Q: The target is the regulatory subunit of a CPA2 family potassium/proton antiporter, possibly just one domain of it.

Target sequence: MHFKETDLPGIGRKYWLHTRSGEHLVIVVHNDERRDLFHMESGDQAEDLGDMVSLVTLDDDEARAVAAIVGGMTYKPQFQNEREVMLEGLLIEWLRIEPHAACIGKTIGEMNIRQVTGVAILAAVDKEKQKQFNPGPEYVFTSGATIVVAGERDQLKQLKQWLTDGRM

Starting minibinder: SKEEFFKMASNYLTKEQIEELLEIIKKQGYDIKSQMYLLTGLIILTDGNPKKILKFIEENPGKAEKYGDIITEKAKKQ

In silico complex, binder last:
Amino acid sequence: MHFKETDLPGIGRKYWLHTRSGEHLVIVVHNDERRDLFHMESGDQAEDLGDMVSLVTLDDDEARAVAAIVGGMTYKPQFQNEREVMLEGLLIEWLRIEPHAACIGKTIGEMNIRQVTGVAILAAVDKEKQKQFNPGPEYVFTSGATIVVAGERDQLKQLKQWLTDGRM
Amino acid sequence: SKEEFFKMASNYLTKEQIEELLEIIKKQGYDIKSQMYLLTGLIILTDGNPKKILKFIEENPGKAEKYGDIITEKAKKQ
Repeated sequence: MHFKETDLPGIGRKYWLHTRSGEHLVIVVHNDERRDLFHMESGDQAEDLGDMVSLVTLDDDEARAVAAIVGGMTYKPQFQNEREVMLEGLLIEWLRIEPHAACIGKTIGEMNIRQVTGVAILAAVDKEKQKQFNPGPEYVFTSGATIVVAGERDQLKQLKQWLTDGRM
Repeated sequence: SKEEFFKMASNYLTKEQIEELLEIIKKQGYDIKSQMYLLTGLIILTDGNPKKILKFIEENPGKAEKYGDIITEKAKKQ
């Protein structure tokens, strides 16, 4: 598996993934927040462009939904009419831990986040920009950290109250 | 827009190179909007290297046509 990042001035940022099964996936995050997903085959030589199999373009909302699905989240997606409504109701938010939040100094496990709120915590980014993907129950909430969360609107509202006040 | 395309492409290519490459692509039968989308795609895939873009178009006309078909299909939906 090979992964490469490249800045593209005037366009955005390019990510090139060579999968272990032999596919090339080129992802462009555009400055206007669109995503292009190029599925490429290998060229005849390493530096040559291969065949383009397909191009998929996602807007920001679609990209966030895809990221939750392919990221191995505990959320169970549904793709019938009820599944589409569920996906439309799915929110991904970046929540900053305010300095006086009741959760500071407590762990994900102590707050029992999933059981109390139904919300999945996907990542935590501390104020030093250090990322922790899929933090475990030992993760300690700190002031100024940002957590990336996924859930329905009412669940996220409950999470915000739980983190801030320590009660529902 | 045409202005946004030229502003973007000038990060990688001179105005003369842009016009030359668009003219080569035009001769393959693409309208001006499709020419810009195809060249943008080639800039993305080659990191804007003009020698790689030119070599690709000249040596791989079948692949270039398929790239153009896929990329311009997206443009027609917009």

A: Every structure and every effect on binding discussed here is predicted by computation, not measured.

Q: What does N60H do, in the binder's loop after helix 4?

A: The variant is predicted to bind far worse than the starting design. Neither asparagine nor histidine keeps a contact with the target here, yet binder Leu45 loses target Val26 and binder Tyr67 loses target Leu49. The loop may help position the helices that do make contact.

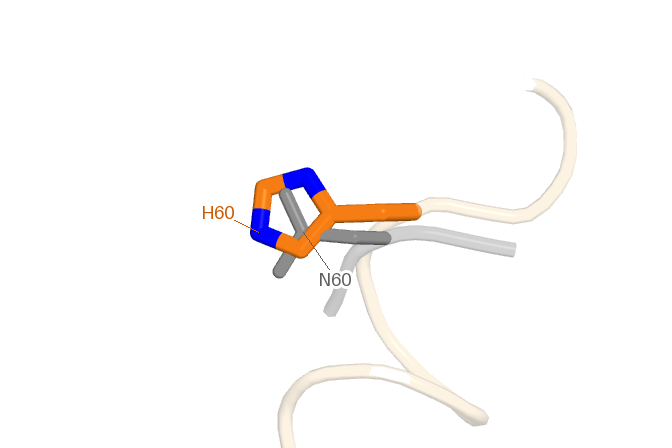
N60H is shown with no target residue near enough to draw; close-ups use gray for the old side chain, orange for the new and blue for the target. In every panel, a dashed line is a polar contact in that particular model; some don't hold up in repeat predictions, and the text doesn't count them.

Q: And K52E, in helix 4?

A: It also ranks far lower, so the starting design remains the current lead. Neither side chain engages the target, but binder Leu45 lets go of target Val26 and Leu49, and binder Phe56 also loses Leu49. Reversing the charge may disturb the binder's own helix arrangement.

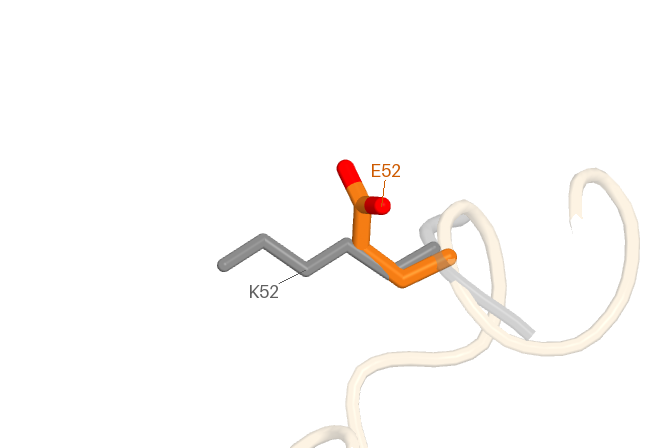
K52E is shown with no target residue close by.

Q: What about E23N in helix 2, Y37N in helix 3, and K63R and K74A in helix 5, all together?

A: Predicted affinity increases, and this variant becomes the current lead. Binder positions 23 and 37 stay clear of the target. Arg63 keeps the lysine's hydrogen bond to the backbone of target Leu49 and its contacts with Gly50 and Asp51, adding a salt bridge to that aspartate. Ala74 still touches target Leu55 but gives up the hydrogen bond to its backbone.

Elsewhere, binder Leu45 reaches target Trp16, binder Ile71 reaches target Leu55, and binder Gln78 hydrogen-bonds to target Thr57. The salt bridge is a plausible contributor, but no single substitution can take the credit.

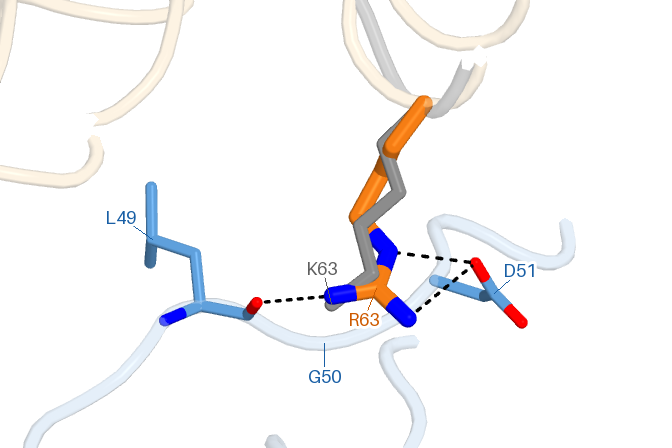
K63R is shown with target Leu49, Gly50 and Asp51.

Q: How does K26R fare, in helix 2?

A: It ranks about the same and is not kept. Both side chains are positive, and neither holds on to the target. Binder Gln78 loses its hydrogen bond and other contact with target Thr57, apparently at little cost.

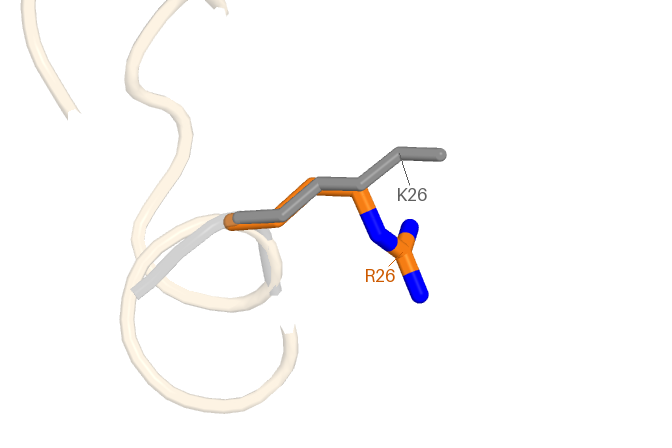
K26R is shown without any nearby target residue.

Q: What if N60H is made in the current lead?

A: It is expected to hurt here too, though less severely. The position still makes no lasting target contact. Binder Asn11 gains a hydrogen bond to the backbone of target Pro9, while binder Leu45 loses target Trp16 and binder Gln78 loses its hydrogen bond to target Thr57. Asparagine can adopt turn geometries that most residues find awkward, which might explain its advantage in both backgrounds.

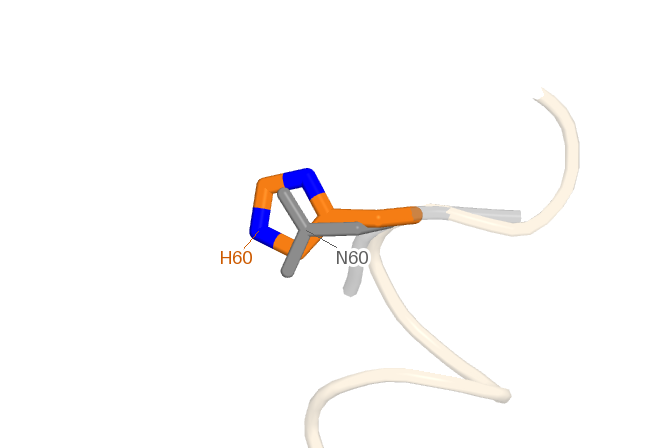
N60H is shown in the current lead, with no target residue in range.

Q: What does G68A do, in helix 5?

A: The variant is predicted to bind better and takes over as the current lead. Neither residue has a steady target contact, so the contacts do not explain the gain. Alanine favors a helix more than glycine does, and may steady the one carrying binder Arg63, Tyr67, Ile70 and Ile71.

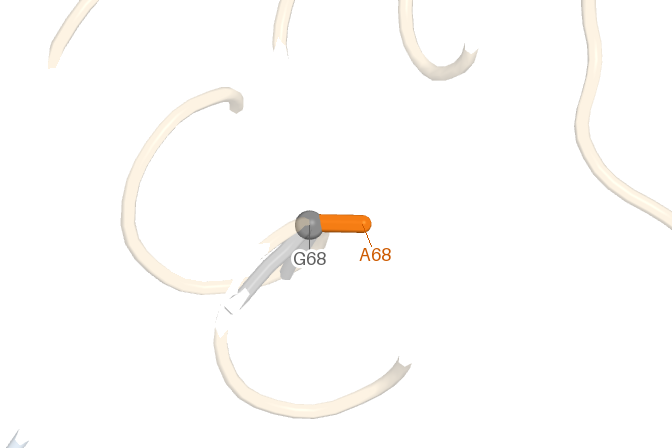
G68A is shown with no target residue close enough to include.

Q: How about D47W, in the loop after helix 3, with R63H, Y67I and I70W in helix 5?

A: That combination ranks far worse and is dropped. No reliable binding arrangement emerges, so only the old contacts can be described. Binder Asp47 and Arg63 form salt bridges with target Lys14 and Asp51, respectively. Binder Tyr67 lies against target Met40, Leu49, Asp51 and Met52 and hydrogen-bonds to the Gly50 backbone, while binder Ile70 meets target Met52, Ser54 and Leu55. Changing charge and shape across so much of the interface probably spoils the fit, though the blame cannot be divided.

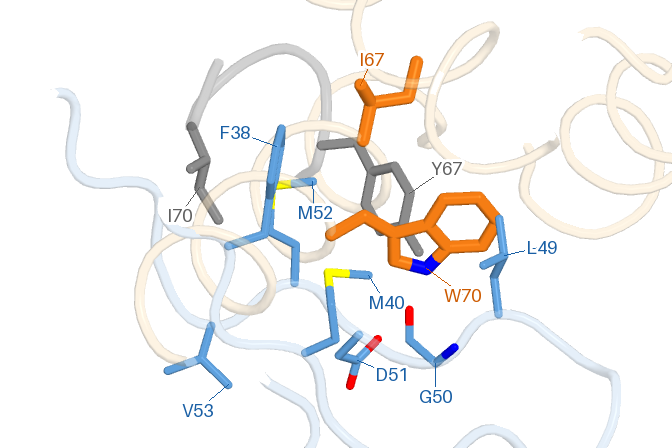
Y67I and I70W are overlaid on the current lead's pose, with target Phe38, Met40 and Leu49 through Val53.

Q: And D47P alone?

A: Predicted affinity falls sharply, again without a trustworthy model of the complex, and the current lead stays. Proline cannot replace the aspartate's salt bridge to target Lys14, and it also restricts the binder's loop. Either effect could matter.

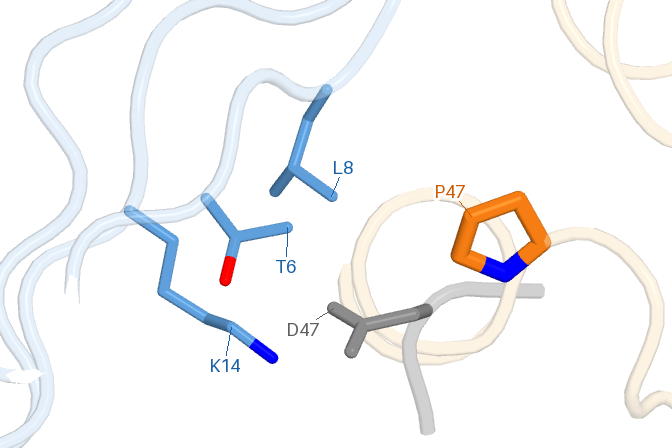
D47P is overlaid on the current lead's pose, with target Thr6, Leu8 and Lys14.

Q: What happens with K51E, in helix 4?

A: The ranking is essentially unchanged, and the substitution is not adopted. Neither residue engages the target. The same charge reversal is costly at binder position 52 in the starting design, so neighboring sites away from the interface need not behave alike.

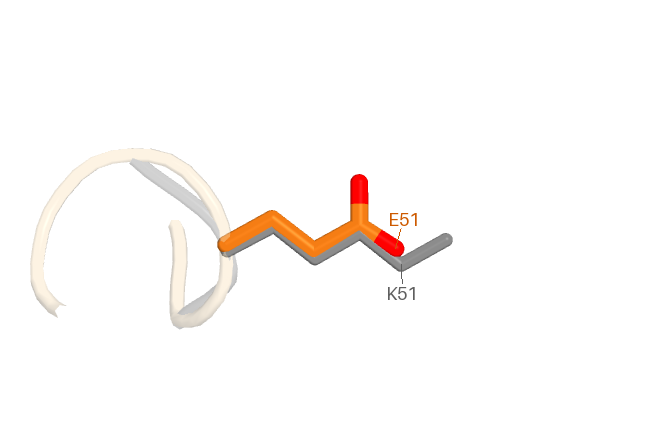
K51E is shown with no target residue nearby.

Q: What about Q78L, at the binder's C-terminus?

A: It is predicted to bind much worse and is set aside. Leucine keeps the glutamine's contact with target Thr57 and adds target Arg34. Binder Leu45 trades target Trp16 for Phe38, and binder Thr46 settles against target Leu49. A greasy side chain may suit those polar neighbors poorly, but the contacts do not clearly account for so large a drop.

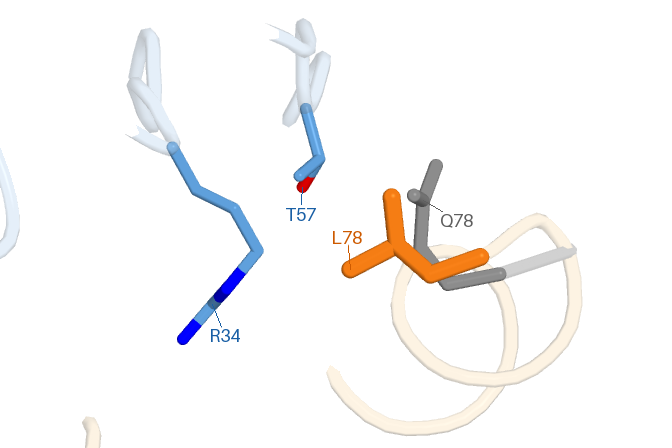
Q78L is shown with target Arg34 and Thr57.

Q: How does Y12R do, in helix 1?

A: It ranks far below the current lead. The tyrosine rests against target Leu8, Pro9 and Ile11 and hydrogen-bonds to the backbone of Leu8 and Pro9. Arginine keeps only the Pro9 contact, although binder Asp47 newly touches target Thr6. A flexible, charged side chain seems a poor substitute for a ring on this nonpolar patch.

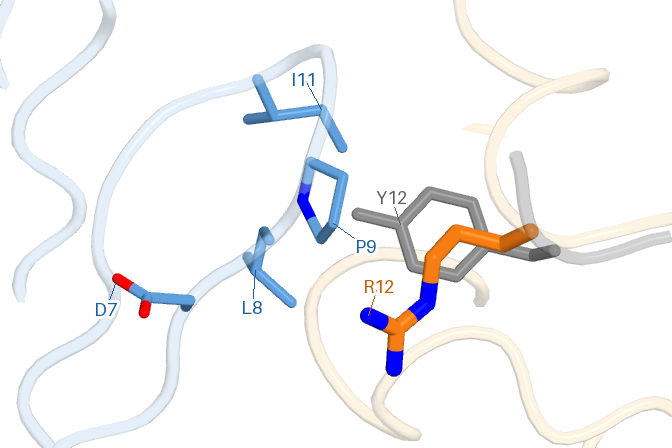
Y12R is shown with target Asp7, Leu8, Pro9 and Ile11.

Q: And Y12F, together with K33E in helix 3 and R63K and T72V in helix 5?

A: This variant ranks lower and is not kept. Binder Phe12 still covers target Leu8, Pro9 and Ile11, but lacks the hydroxyl for the backbone hydrogen bonds. Binder Lys63 retains the hydrogen bond to target Leu49 and the salt bridge to Asp51, though it nestles less closely against that aspartate. Binder positions 33 and 72 remain off the interface.

Binder Asn11 gains a hydrogen bond to the target Pro9 backbone, and binder Leu45 shifts from target Trp16 to Phe38. The missing hydroxyl may contribute, but its effect is not isolated.

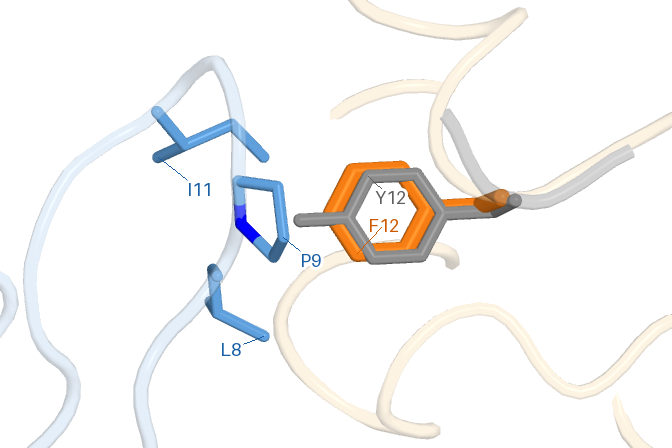
Y12F is shown with target Leu8, Pro9 and Ile11.

Q: What does I70K do, in helix 5?

A: Predicted affinity decreases, so isoleucine stays. Lysine keeps target Met52 and gains contact with Val53, including a backbone hydrogen bond, but loses Ser54 and Leu55. Binder Leu45 again exchanges target Trp16 for Phe38. The new hydrogen bond apparently does not repay the lost nonpolar cover over target Leu55.

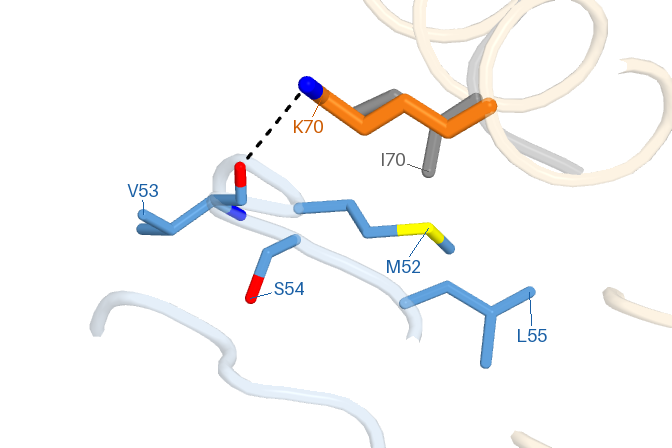
I70K is shown with target Met52, Val53, Ser54 and Leu55.

Q: What about Y12G, D47F and Y67R, plus L42I in helix 3?

A: They are expected to hurt badly, leaving no dependable pose, and none is carried forward. Binder Leu42 only grazes target Leu49. The other substitutions remove the ring on target Leu8, Pro9 and Ile11, the charge paired with Lys14, and the ring against Met40 and Met52. Any of these losses could contribute.

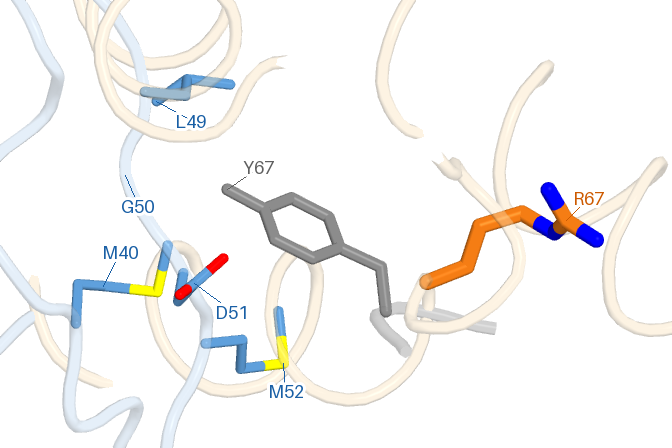
Y67R is overlaid on the current lead's pose, with target Met40 and Leu49 through Met52.

Q: And I43A, in helix 3?

A: The variant ranks far worse and is discarded. The isoleucine just brushes target Ile11, and alanine makes no steady contact. Neighboring binder Ile44, which otherwise sits against target Leu8, Ile11 and Phe38, loses Ile11 too. The bulk at position 43 may therefore support its neighbor or the binder's fold.

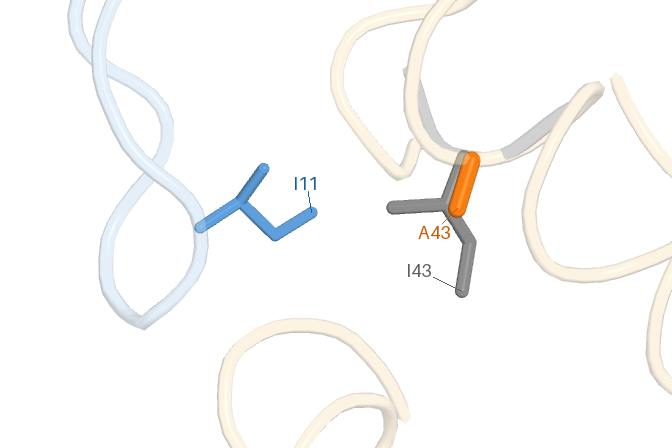
I43A is shown with target Ile11.

Q: How do N11D in helix 1, F56L in helix 4, Y67F and Q78R fare together?

A: Binding is predicted to be much weaker, so the current lead stands. Binder Asp11 and Arg78 preserve contact with target Pro9 and Thr57, respectively. Binder Leu56 only skims target Leu49 and Gly50, whereas phenylalanine rests on Leu49. Binder Phe67 keeps target Met40, Asp51 and Met52 but loses Leu49 and the hydrogen bond to the Gly50 backbone.

Binder Arg63 also loses its hydrogen bond to target Leu49 and its snug fit against Asp51. Binder Glu59 comes near the like-charged target Asp44, and binder Leu45 moves from target Trp16 to Phe38. A looser hold on the target's Leu49 loop is a plausible shared cause.

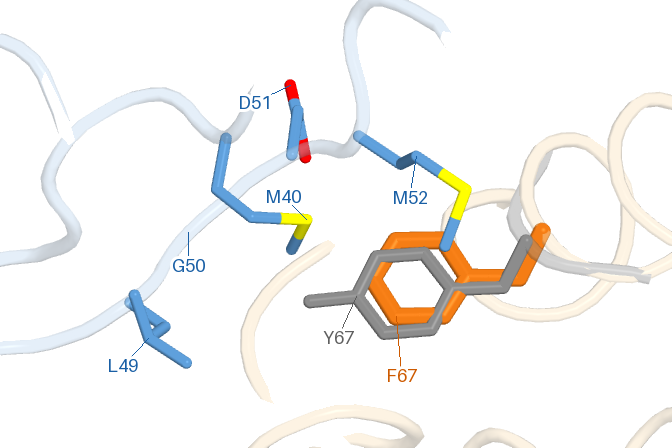
Y67F is shown with target Met40 and Leu49 through Met52.

Q: What about N11R, D47G and Q78T, with I44V in helix 3?

A: The variant ranks far lower, its placement on the target is uncertain, and it is not kept. In the current lead, binder Asn11 touches target Pro9 and binder Gln78 touches target Thr57. Binder Ile44 adds a backbone hydrogen bond to target Lys14 to its nonpolar contacts. Valine offers less bulk there, and glycine cannot form the Lys14 salt bridge, but the individual effects are unknown.

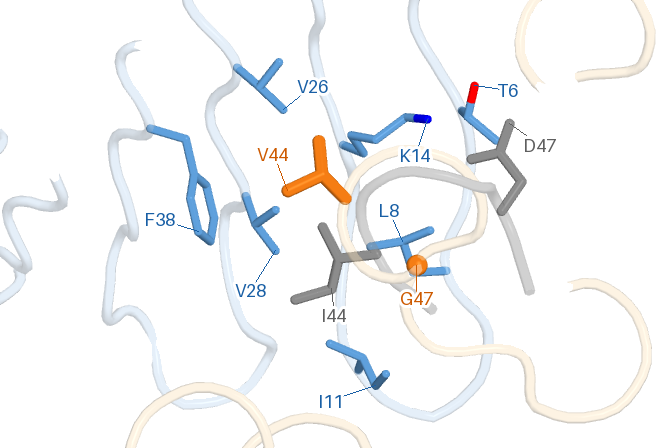
I44V and D47G are shown with target Thr6, Leu8, Ile11, Lys14, Val26, Val28 and Phe38.

Q: And L42Y and T46K in helix 3, with F56Y and Q78F?

A: Predicted affinity drops steeply, and the current lead is retained. Binder Tyr42 loses the leucine's faint contact with target Leu49, while binder Lys46 turns a similarly faint contact into a hydrogen bond to that residue's backbone. Binder Tyr56 leaves target Leu49 for Gly50, hydrogen-bonding to its backbone, and binder Phe78 stays on target Thr57.

Meanwhile binder Leu45 loses target Trp16 and Val26, and binder Arg63 loses its hydrogen bond to target Leu49. The new polar links seem not to offset the contacts given up.

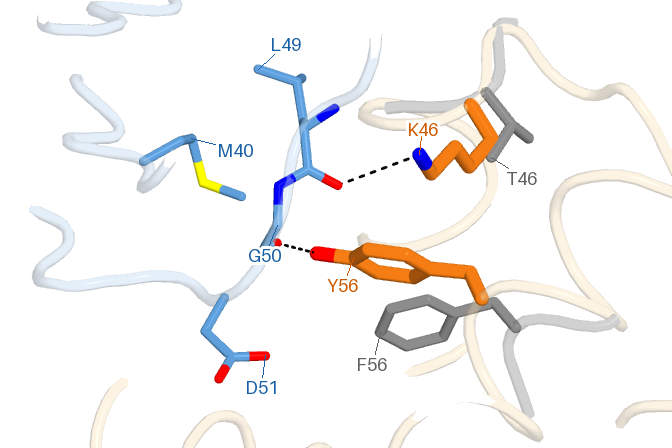
F56Y and T46K are shown with target Met40, Leu49, Gly50 and Asp51.

Q: Which design is best overall?

A: The one carrying E23N, Y37N, K63R, G68A and K74A. It is predicted to bind better than the start, and its interface is modelled with confidence.

Final sequence: SKEEFFKMASNYLTKEQIEELLNIIKKQGYDIKSQMNLLTGLIILTDGNPKKILKFIEENPGRAEKYADIITEAAKKQ

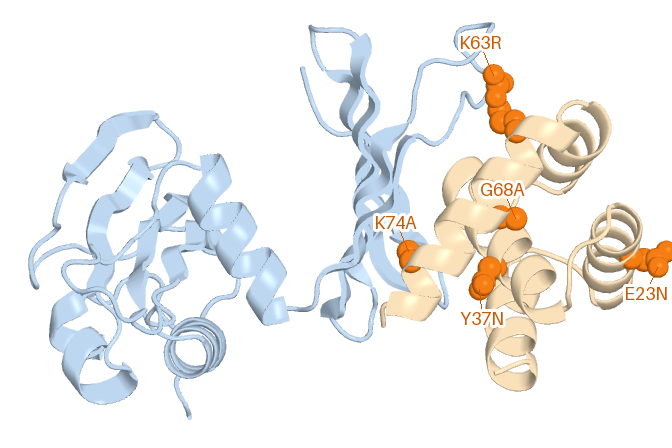
The final complex is shown with the target in pale blue, the binder in pale orange and the side chains that differ from the start as orange spheres.

Q: What does this target want from a binder?

A: The predictions favor nonpolar side chains on its strands. Binder Ile44 covers target Leu8, Ile11 and Phe38, binder Leu45 covers target Trp16, Val26, Met40 and Leu49, and binder Ile70 and Ile71 cover target Met52 and Leu55.

At the target's loops, they favor tyrosines at binder positions 12 and 67, which combine ring contacts with backbone hydrogen bonds, and Phe56 against target Leu49. They also favor an acid at binder position 47 for target Lys14 and a base at 63 for target Asp51. The support for positions 44, 45, 56, 63, 67 and 71 comes from modelled contacts or combined substitutions only.

Around the interface, the predictions favor keeping binder Ile43, Lys52, Asn60, Ala68 and Gln78. They disfavor positive charges at 12 or 70, proline at 47, leucine at 78, and trading nonpolar contacts for extra hydrogen bonds.